Mutations in a nanobody against a DUF6445 family protein

The target was a DUF6445 family protein from Xanthomonadaceae.

Target sequence: MQPLQSHGKFRLTLANDVGRARVHTDHSHWSGILYLSAPEHCQGGTEFFRHRRTNTDRLALNPAELAALGYADGAAMHRDIIERDSNDESAWEPTMTIPMRFNRLVLLRPWFWHTAGPAFGDCAENGRLVYLMFFEQAG

Starting nanobody, numbered sequentially rather than by an antibody scheme: EVKLVESGGGLVQPGGSLRLSCAASGSIALLLAIGWYRQTPGKQRDLVADILYDGTLRYGDSVKGRFTISRDNTKNTVYLQMNSLKPEDTAVYYCYGKSVRGTDYWGQGTQVTVSS

The two are predicted to dock like this:
């Protein structure tokens, strides 16, 4: 689980950056992704998945869902799904892709299994540039 | 729905110790984080310490080495042991939880006053 994030930030990723795209969730109430790569460089997009082994498309959102899946709590679910499988492409079935387009805002519920999609480019001008936003809700 | 109830605040002299408790109830299995923030008048709430659902502990820079957060899962209670207290630690301390839905839950707050 990532720490609490500020309201928004720019992110540039390049094809050769260390690390791998990982299926994940965010800790927000809504997550926003504003695509800012130049139109001629846009590729990929935000992709959503079904976790094959558990047949889930998101985190459990209530105790009944946790119980039905056989998890005592969210930590157990996170260990069994994300910690174990997030980098294993065979564990995930793509279900939807929102293609990258310049100036497109993707607003998503962060508890769905998703990725940022592939990085690209080799410099600031042709790389994957986004503005990420995270919105919280008072209880 | 999550309910958080703090206890253990009070007046203490510099160098002293105090232990705060936070009892959590309701849909607590879905909390991604539980812990403590503090607020002084005119300032925003600052992270003191929390426990993420994977067990990771986080501490604010000003309290590292002096404060210890812990959890008793059988009582659904989170504790903040505060040692070597300083006047700068004077604040209202709030128990805080964040759910998988991105909802922030706050307790009512408990006053800690460090004064000679």
């Amino acid at each position: 689980m990532q720490p609490l994030q500020s309201h928004g930030k720019f992110r540039l990723t390049l094809a050769n950056d260390v690390g791998r795209a990982r299926v994940h969730t965010d800790h927000s109430h809504w997550s926003g992704i504003l695509y800012l790569s130049a139109p001629e460089h846009c590729q990929g997009g935000t992709e959503f998945f079904r976790h094959r082994r558990t047949n889930t498309d998101r985190l459990a959102l209530n105790p009944a869902e946790l119980a039905a899946l056989g998890y005592a709590d969210g930590a157990a679910m996170h260990r069994d799904i994300i910690e174990r499988d997030s980098n294993d492409e065979s564990a995930w079935e793509p279900t939807m892709t929102i293609p990258m387009r310049f100036n497109r805002l993707v607003l998503l519920r962060p508890w769905f299994w998703h990725t940022a999609g592939p990085a690209f480019g080799d410099c600031a001008e042709n790389g994957r540039l986004v503005y990420l936003m995270f919105f919280e809700q008072a209880g | 729905e999550v309910k958080l109830v703090e206890s253990g605040g009070g007046l203490v002299q510099p160098g002293g110790s105090l232990r705060l408790s936070c009892a959590a109830s309701g849909s607590i299995a879905l909390l991604l984080a539980i812990g403590w923030y503090r607020q002084t008048p005119g300032k925003q709430r600052d992270l003191v310490a929390d426990i993420l659902y994977d067990g990771t502990l986080r501490y604010g820079d000003s309290v590292k080495g002096r404060f210890t957060i812990s959890r008793d899962n059988t009582k659904n209670t989170v504790y903040l042991q505060m040692n070597s207290l300083k006047p700068e630690d004077t604040a209202v301390y709030y128990c805080y939880g964040k759910s998988v839905r991105g909802t922030d839950y706050w307790g009512q707050g408990t006053q800690v006053t460090v004064s000679s």

Every structure and every effect on binding described here came from computation, not from experiment.

The first candidate changed L to Q at position 32, in the binder's CDR1. In the prediction it looked like a far better binder than the starting design. The start had no reliable placement on the target, whereas the variant settled into one, with Q32 lying against target H27 and forming a hydrogen bond to it. Leucine can offer a histidine only a nonpolar surface, while the glutamine amide can both donate and accept hydrogen bonds, which probably helped to fix the loop in place. This candidate became the parent, the design on which further mutations were made.

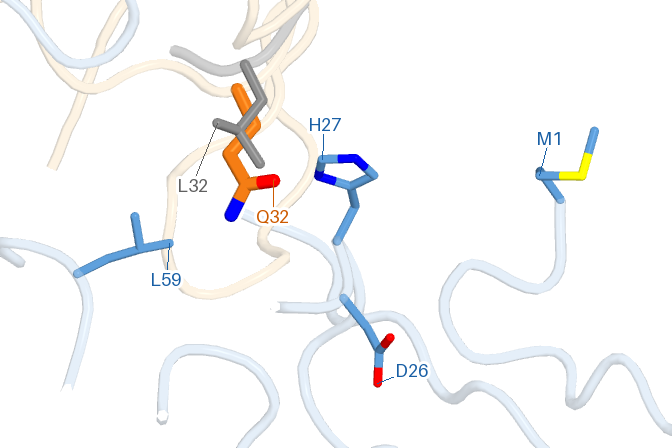
L to Q at position 32 near target M1, D26, H27 and L59, with the old side chain in gray, the new one in orange and target residues in blue. Here and below, any dashes link polar atoms that lie close in one sampled model; the text counts only contacts that most of the models share.

The second candidate combined L to F at position 52, in CDR2, with T to I at position 103, in CDR3. Its predicted affinity was lower than the parent's. L52 had made no consistent contact, and F52 reached target H27. Position 103 gave up a hydrogen bond to target Q137 and rested against target G139, while binder G102 lost its backbone hydrogen bond to the same glutamine. Elsewhere, binder L30 shifted from target A60 and P63 to L61, and binder Y53 met target A75. The new packing apparently did not make up for what was lost, and the pair was set aside.

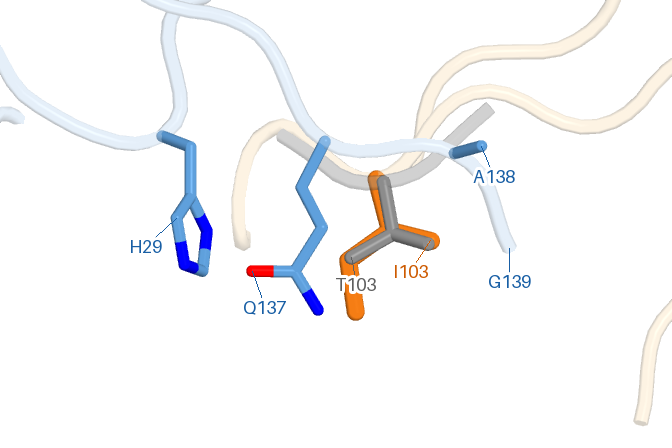
T to I at position 103, with target H29, Q137, A138 and G139.

The third candidate carried L to F at position 52 alone. With this mutation, the complex was expected to be far less stable. No dependable binding arrangement remained, although the original leucine had no lasting contact to lose. One possibility was that the larger, rigid ring disturbed the binder surface near target H27, but the contacts did not establish a cause. The parent kept L52.

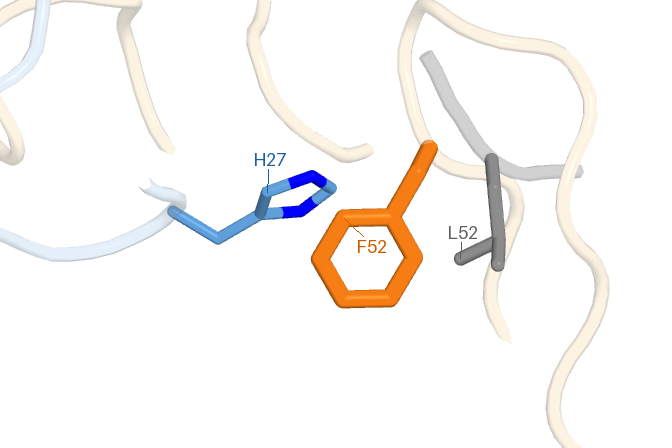
L to F at position 52, with target H27.

With R to F installed at position 58, in CDR2, the fourth candidate was predicted to be a greatly inferior binder. R58 had not touched the target consistently, yet the variant could no longer be placed with confidence. Replacing a flexible, charged side chain with an aromatic one may have altered the binder's own surface or conformation, since no lost contact at this position explained the result. The mutation was dropped.

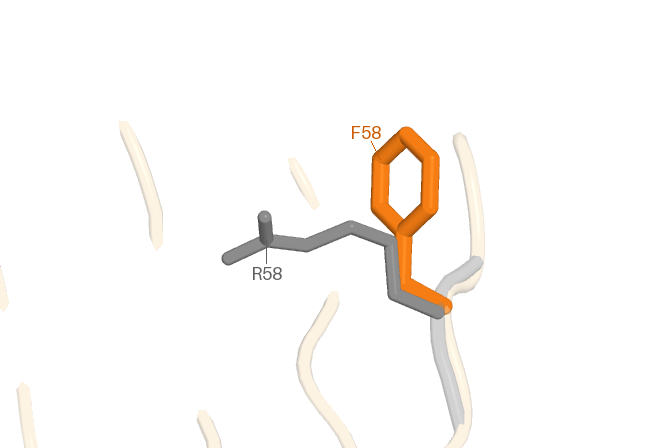
R to F at position 58, laid onto the parent's pose, with no target residue close enough to be drawn.

The fifth candidate paired T to R at position 56, in CDR2, with D to E at position 104, in CDR3, and was computed to be about on par with the parent. Neither residue at position 56 engaged the target steadily. E104 preserved the backbone hydrogen bonds that D104 had made with target Q137 and G139, and its longer side chain added packing against target L4 and E136. It also still held a negative charge close to that glutamate. Binder K98 gained a hydrogen bond to the backbone of target H27, and binder L30 traded target A60 and P63 for L61. These changes brought no evident net benefit, and the parent stayed as it was.

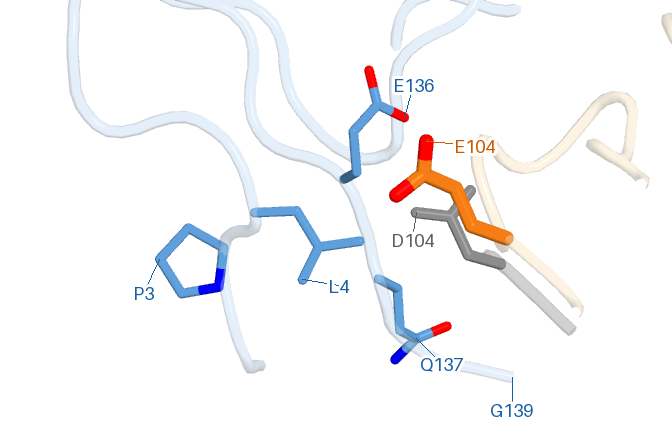
D to E at position 104, with target P3, L4, E136, Q137 and G139.

The sixth candidate, G to K at position 102 in CDR3, looked in the model like a far worse binder than the parent. G102 had formed a backbone hydrogen bond with target Q137, and with lysine there the binder found no convincing position. Glycine fits tight spaces and allows backbone angles that other residues resist, so a long side chain plausibly crowded the site or reshaped the loop. Glycine was retained.

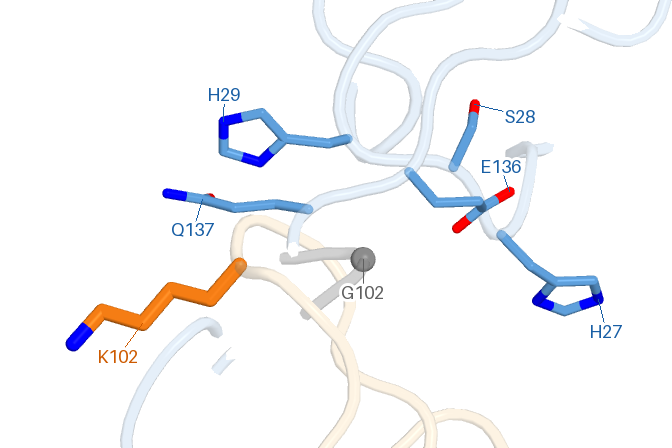
G to K at position 102, laid onto the parent's pose, with target H27, S28, H29, E136 and Q137.

The seventh candidate joined T to R at position 56 with T to I at position 103. Its computed affinity was higher than the parent's. R56 again made no steady contact. I103 exchanged the threonine's hydrogen bond to target Q137 for packing against target H29 and Q137, a role suited to a branched nonpolar side chain. Binder G102 lost its backbone bond to target Q137, but binder Q32 gained a hydrogen bond to the backbone of target H27. The contacts pointed toward position 103, although neither mutation was tried alone and the gain belonged to the pair. Both were carried forward, with Q32, in the new parent.

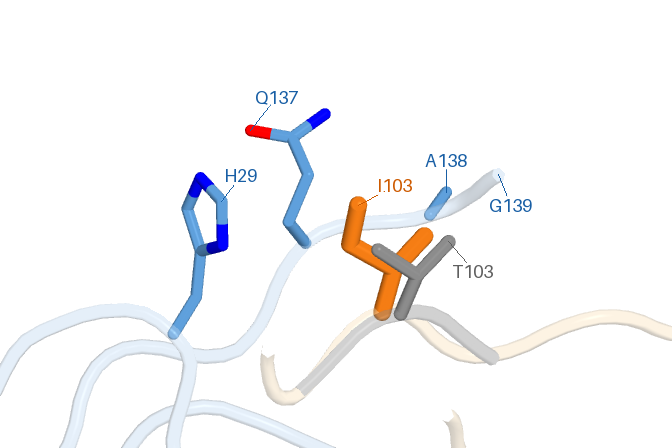
T to I at position 103, with target H29, Q137, A138 and G139.

The eighth candidate made R to F at position 58 in this new parent. The resulting complex was predicted to be much less stable. R58 now lay against target M1, and the phenylalanine variant had no well-defined binding mode. Because the same mutation had been as damaging before that contact existed, losing it was unlikely to be the explanation. The parent was unchanged.

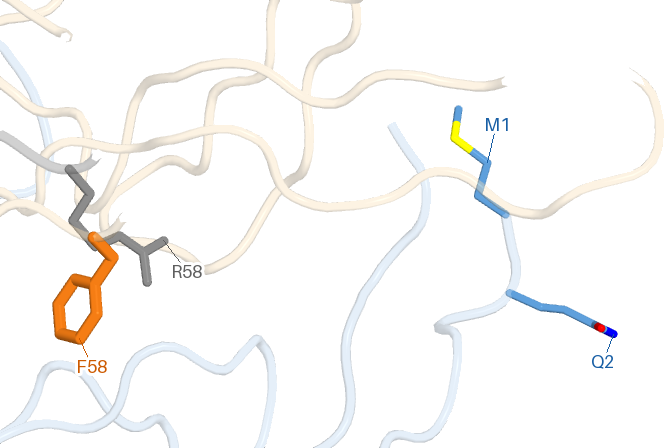
R to F at position 58, with target M1 and Q2.

With Y to F at position 53, in CDR2, and I to T at position 103, the ninth candidate was modelled as an inferior binder. F53 lacked the tyrosine hydroxyl but kept the ring's contacts with target H27 and H78, and it added target A75. T103 recovered its hydrogen bond to target Q137, as did the backbone of binder G102, at the expense of the isoleucine's packing. Binder L30 also drew away from target A60 and P63. The lost nonpolar contacts may have outweighed the restored hydrogen bonds, but the two mutations could not be judged separately. Neither was kept.

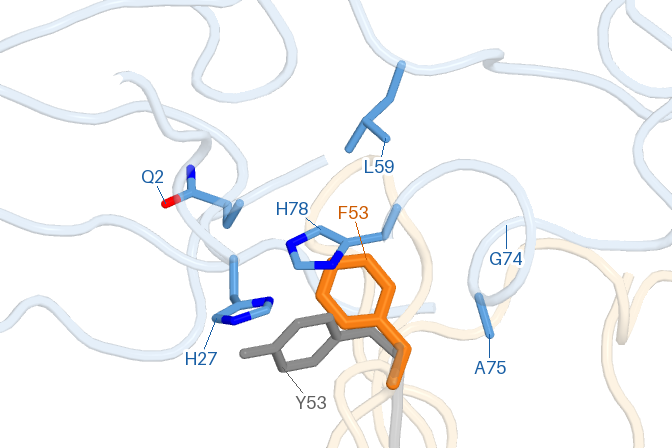
Y to F at position 53, with target Q2, H27, L59, G74, A75 and H78.

The tenth candidate carried Q to Y at position 32 and G to A at position 102, and by prediction was likely a far poorer binder than the parent. Q32 had hydrogen bonded to both the side chain and the backbone of target H27, while G102 had only grazed target H27, S28, H29, E136 and Q137. The variant had no reliable placement. A bulky tyrosine would struggle to reproduce the amide's bonds, and even a methyl group might have crowded position 102, so either mutation could have been responsible. Both were discarded.

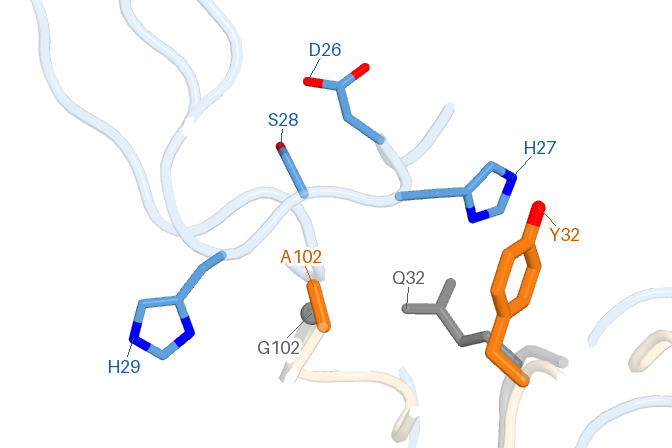
G to A at position 102 and Q to Y at position 32, with target D26, H27, S28 and H29.

The eleventh candidate, with G to N at position 102 and I to H at position 103, looked in the calculation like a much worse binder than the parent. Two polar side chains replaced the closely fitting glycine and the isoleucine that had leaned on target H29 and Q137, and no trustworthy complex emerged. This agreed with a need for glycine at position 102, though the histidine may have contributed. The pair was not adopted.

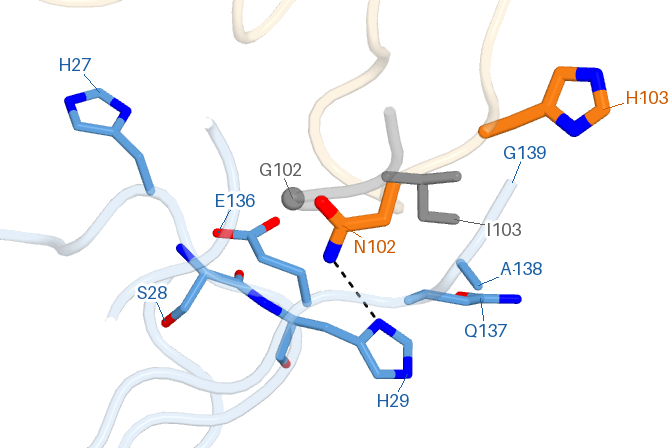
G to N at position 102 and I to H at position 103, with target H27 to H29 and E136 to G139.

The twelfth candidate combined R to P at position 101, in CDR3, with I to T at position 103. Its expected affinity was far lower than the parent's. R101 had made a backbone hydrogen bond to target H29 and rested against target L61 and W111, and the variant lost any clear binding mode. Proline lacks both arginine's reach and a backbone NH, and it restricts loop geometry. That made it the likelier cause, although the isoleucine was removed at the same time. The parent stood.

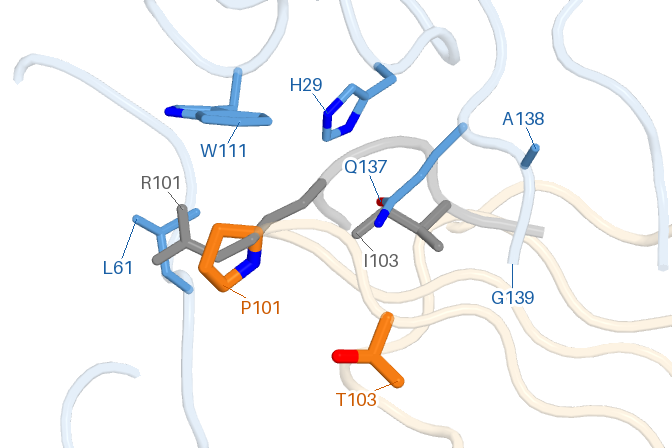
R to P at position 101 and I to T at position 103, with target H29, L61, W111 and Q137 to G139.

The thirteenth candidate had A to P at position 29, in CDR1, together with I to T at position 103. With these mutations, the complex was computed to be far less stable. A29 had sat against target D73 and shared a backbone hydrogen bond with target G74, and the variant could not be positioned reliably. Proline may have prevented that pairing or bent the loop, on top of any cost from losing the I103 packing. Neither mutation went forward.

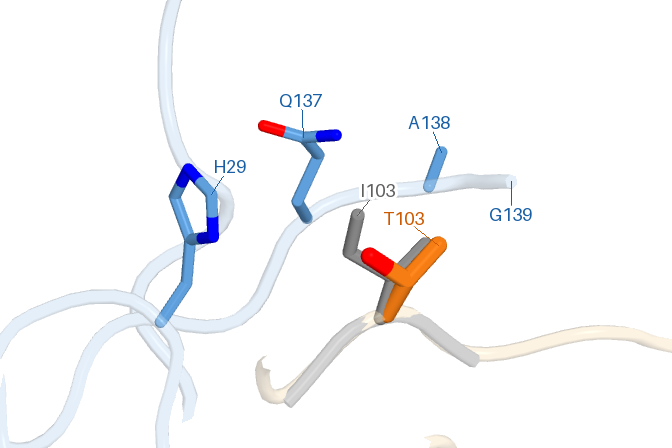
I to T at position 103, with target H29, Q137, A138 and G139.

With L to F installed at position 52, now alongside R56 and I103, the fourteenth candidate was predicted to be a markedly inferior binder, well below the parent. L52 still had no persistent target contact, and the variant again lacked a credible placement. Every candidate containing F52 had thus fallen behind its parent, which suggested an indirect requirement for the smaller side chain. Leucine stayed.

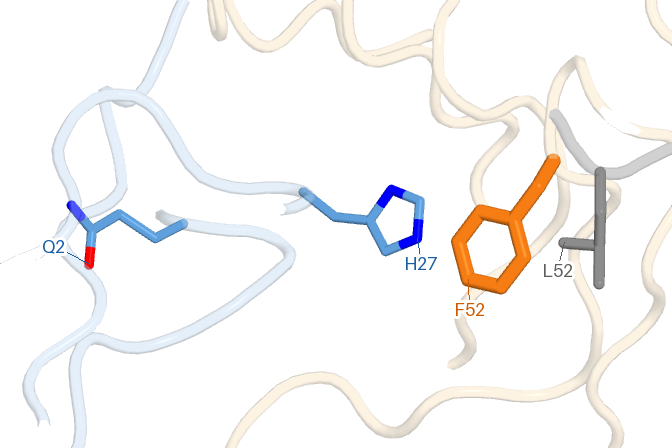
L to F at position 52, with target Q2 and H27.

The fifteenth candidate changed K to S at position 98, in CDR3, and the model made it likely a far poorer binder than the parent. K98 had lain along target H27 and formed a salt bridge with target E136. Serine is short and uncharged, unsuited to either role, and no secure binding arrangement remained. The lysine's charge may have mattered all the more because binder D104 placed a negative charge near the same glutamate. K98 was kept.

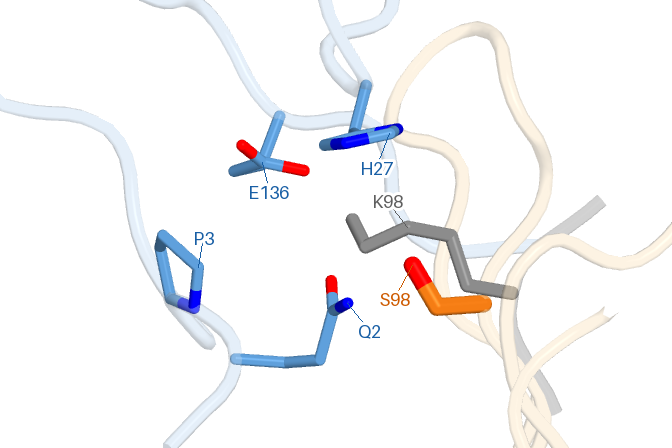
K to S at position 98, laid onto the parent's pose, with target Q2, P3, H27 and E136.

The sixteenth candidate, with I to T at position 103 and Y to N at position 105 in CDR3, looked in the prediction like neither a better nor a worse binder than the parent. Position 103 moved from target H29 and Q137 to G139, which Y105 had covered and N105 only brushed. Binder Q32 lost its bond to the backbone of target H27, while binder G102 regained its bond with target Q137. In the binder framework, Q44 met target Q2 and L47 made a backbone hydrogen bond with target M1. These gains may have balanced the losses, so I103 did not appear indispensable. The parent was retained.

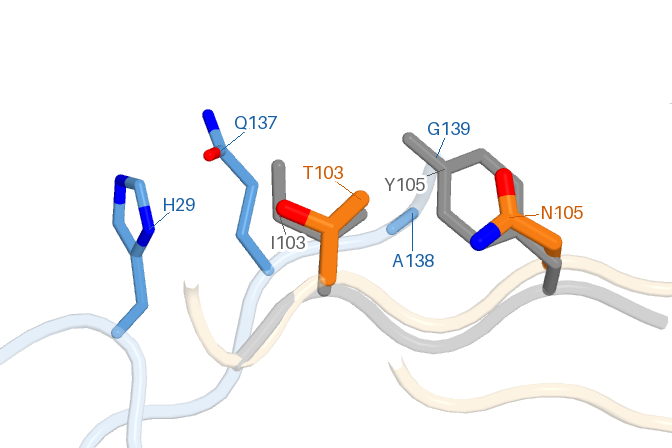
I to T at position 103 and Y to N at position 105, with target H29, Q137, A138 and G139.

The seventeenth candidate changed R to K at position 58. Its modelled affinity was higher than the parent's. R58 had touched target M1, whereas K58 had no steady partner, so the contacts did not explain the gain. Taken with the phenylalanine variants, the result suggested that a flexible, positively charged side chain suited this position. The mutation was kept.

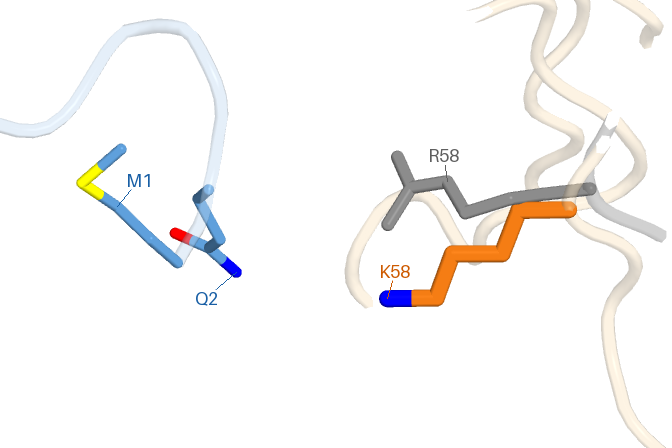
R to K at position 58, with target M1 and Q2.

The best design overall therefore carried L to Q at position 32, T to R at position 56, R to K at position 58 and T to I at position 103. It was predicted to bind far better than the start, with moderate confidence in the modelled interface.

Final sequence: EVKLVESGGGLVQPGGSLRLSCAASGSIALLQAIGWYRQTPGKQRDLVADILYDGRLKYGDSVKGRFTISRDNTKNTVYLQMNSLKPEDTAVYYCYGKSVRGIDYWGQGTQVTVSS

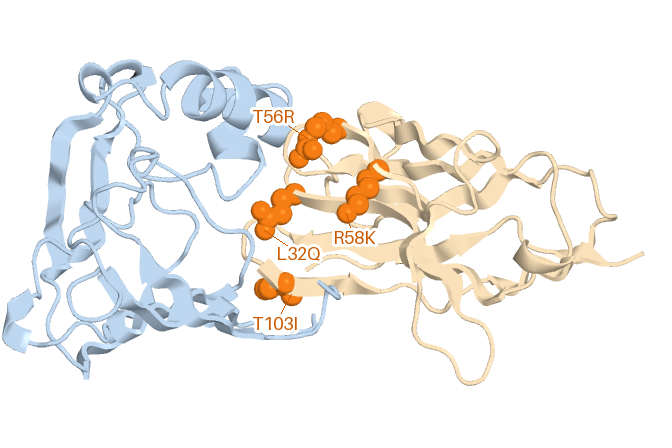
The whole final complex, with the target in pale blue, the binder in pale orange and the side chains that differ from the start as orange spheres.

For this target, the predictions favored a hydrogen-bonding amide at binder position 32, facing target H27, and a long, positive side chain at position 98, facing target E136. Further along CDR3, they favored R101 against target L61 and W111, and glycine at position 102. Isoleucine at position 103, packed against target H29 and Q137, was favored in combination with R56. Position 104 held target Q137 and G139 through its backbone, whether it was aspartate or glutamate.

Nonpolar and aromatic side chains carried much of the remaining modelled interface, although most were never varied. Binder A29 lay beside target D73 and G74, binder L30 covered target A60 to P63 and L66, and binder V100 met target L59 and L61. Binder Y53 lay against target H27 and H78, and binder Y37, Y96 and W106 gathered around target P3. Away from steady contact, the predictions preferred leucine at position 52 and lysine at position 58. They disfavored phenylalanine at either of those positions, serine at 98, every variant that replaced G102, and the double mutants with tyrosine at 32 or proline at 29 or 101.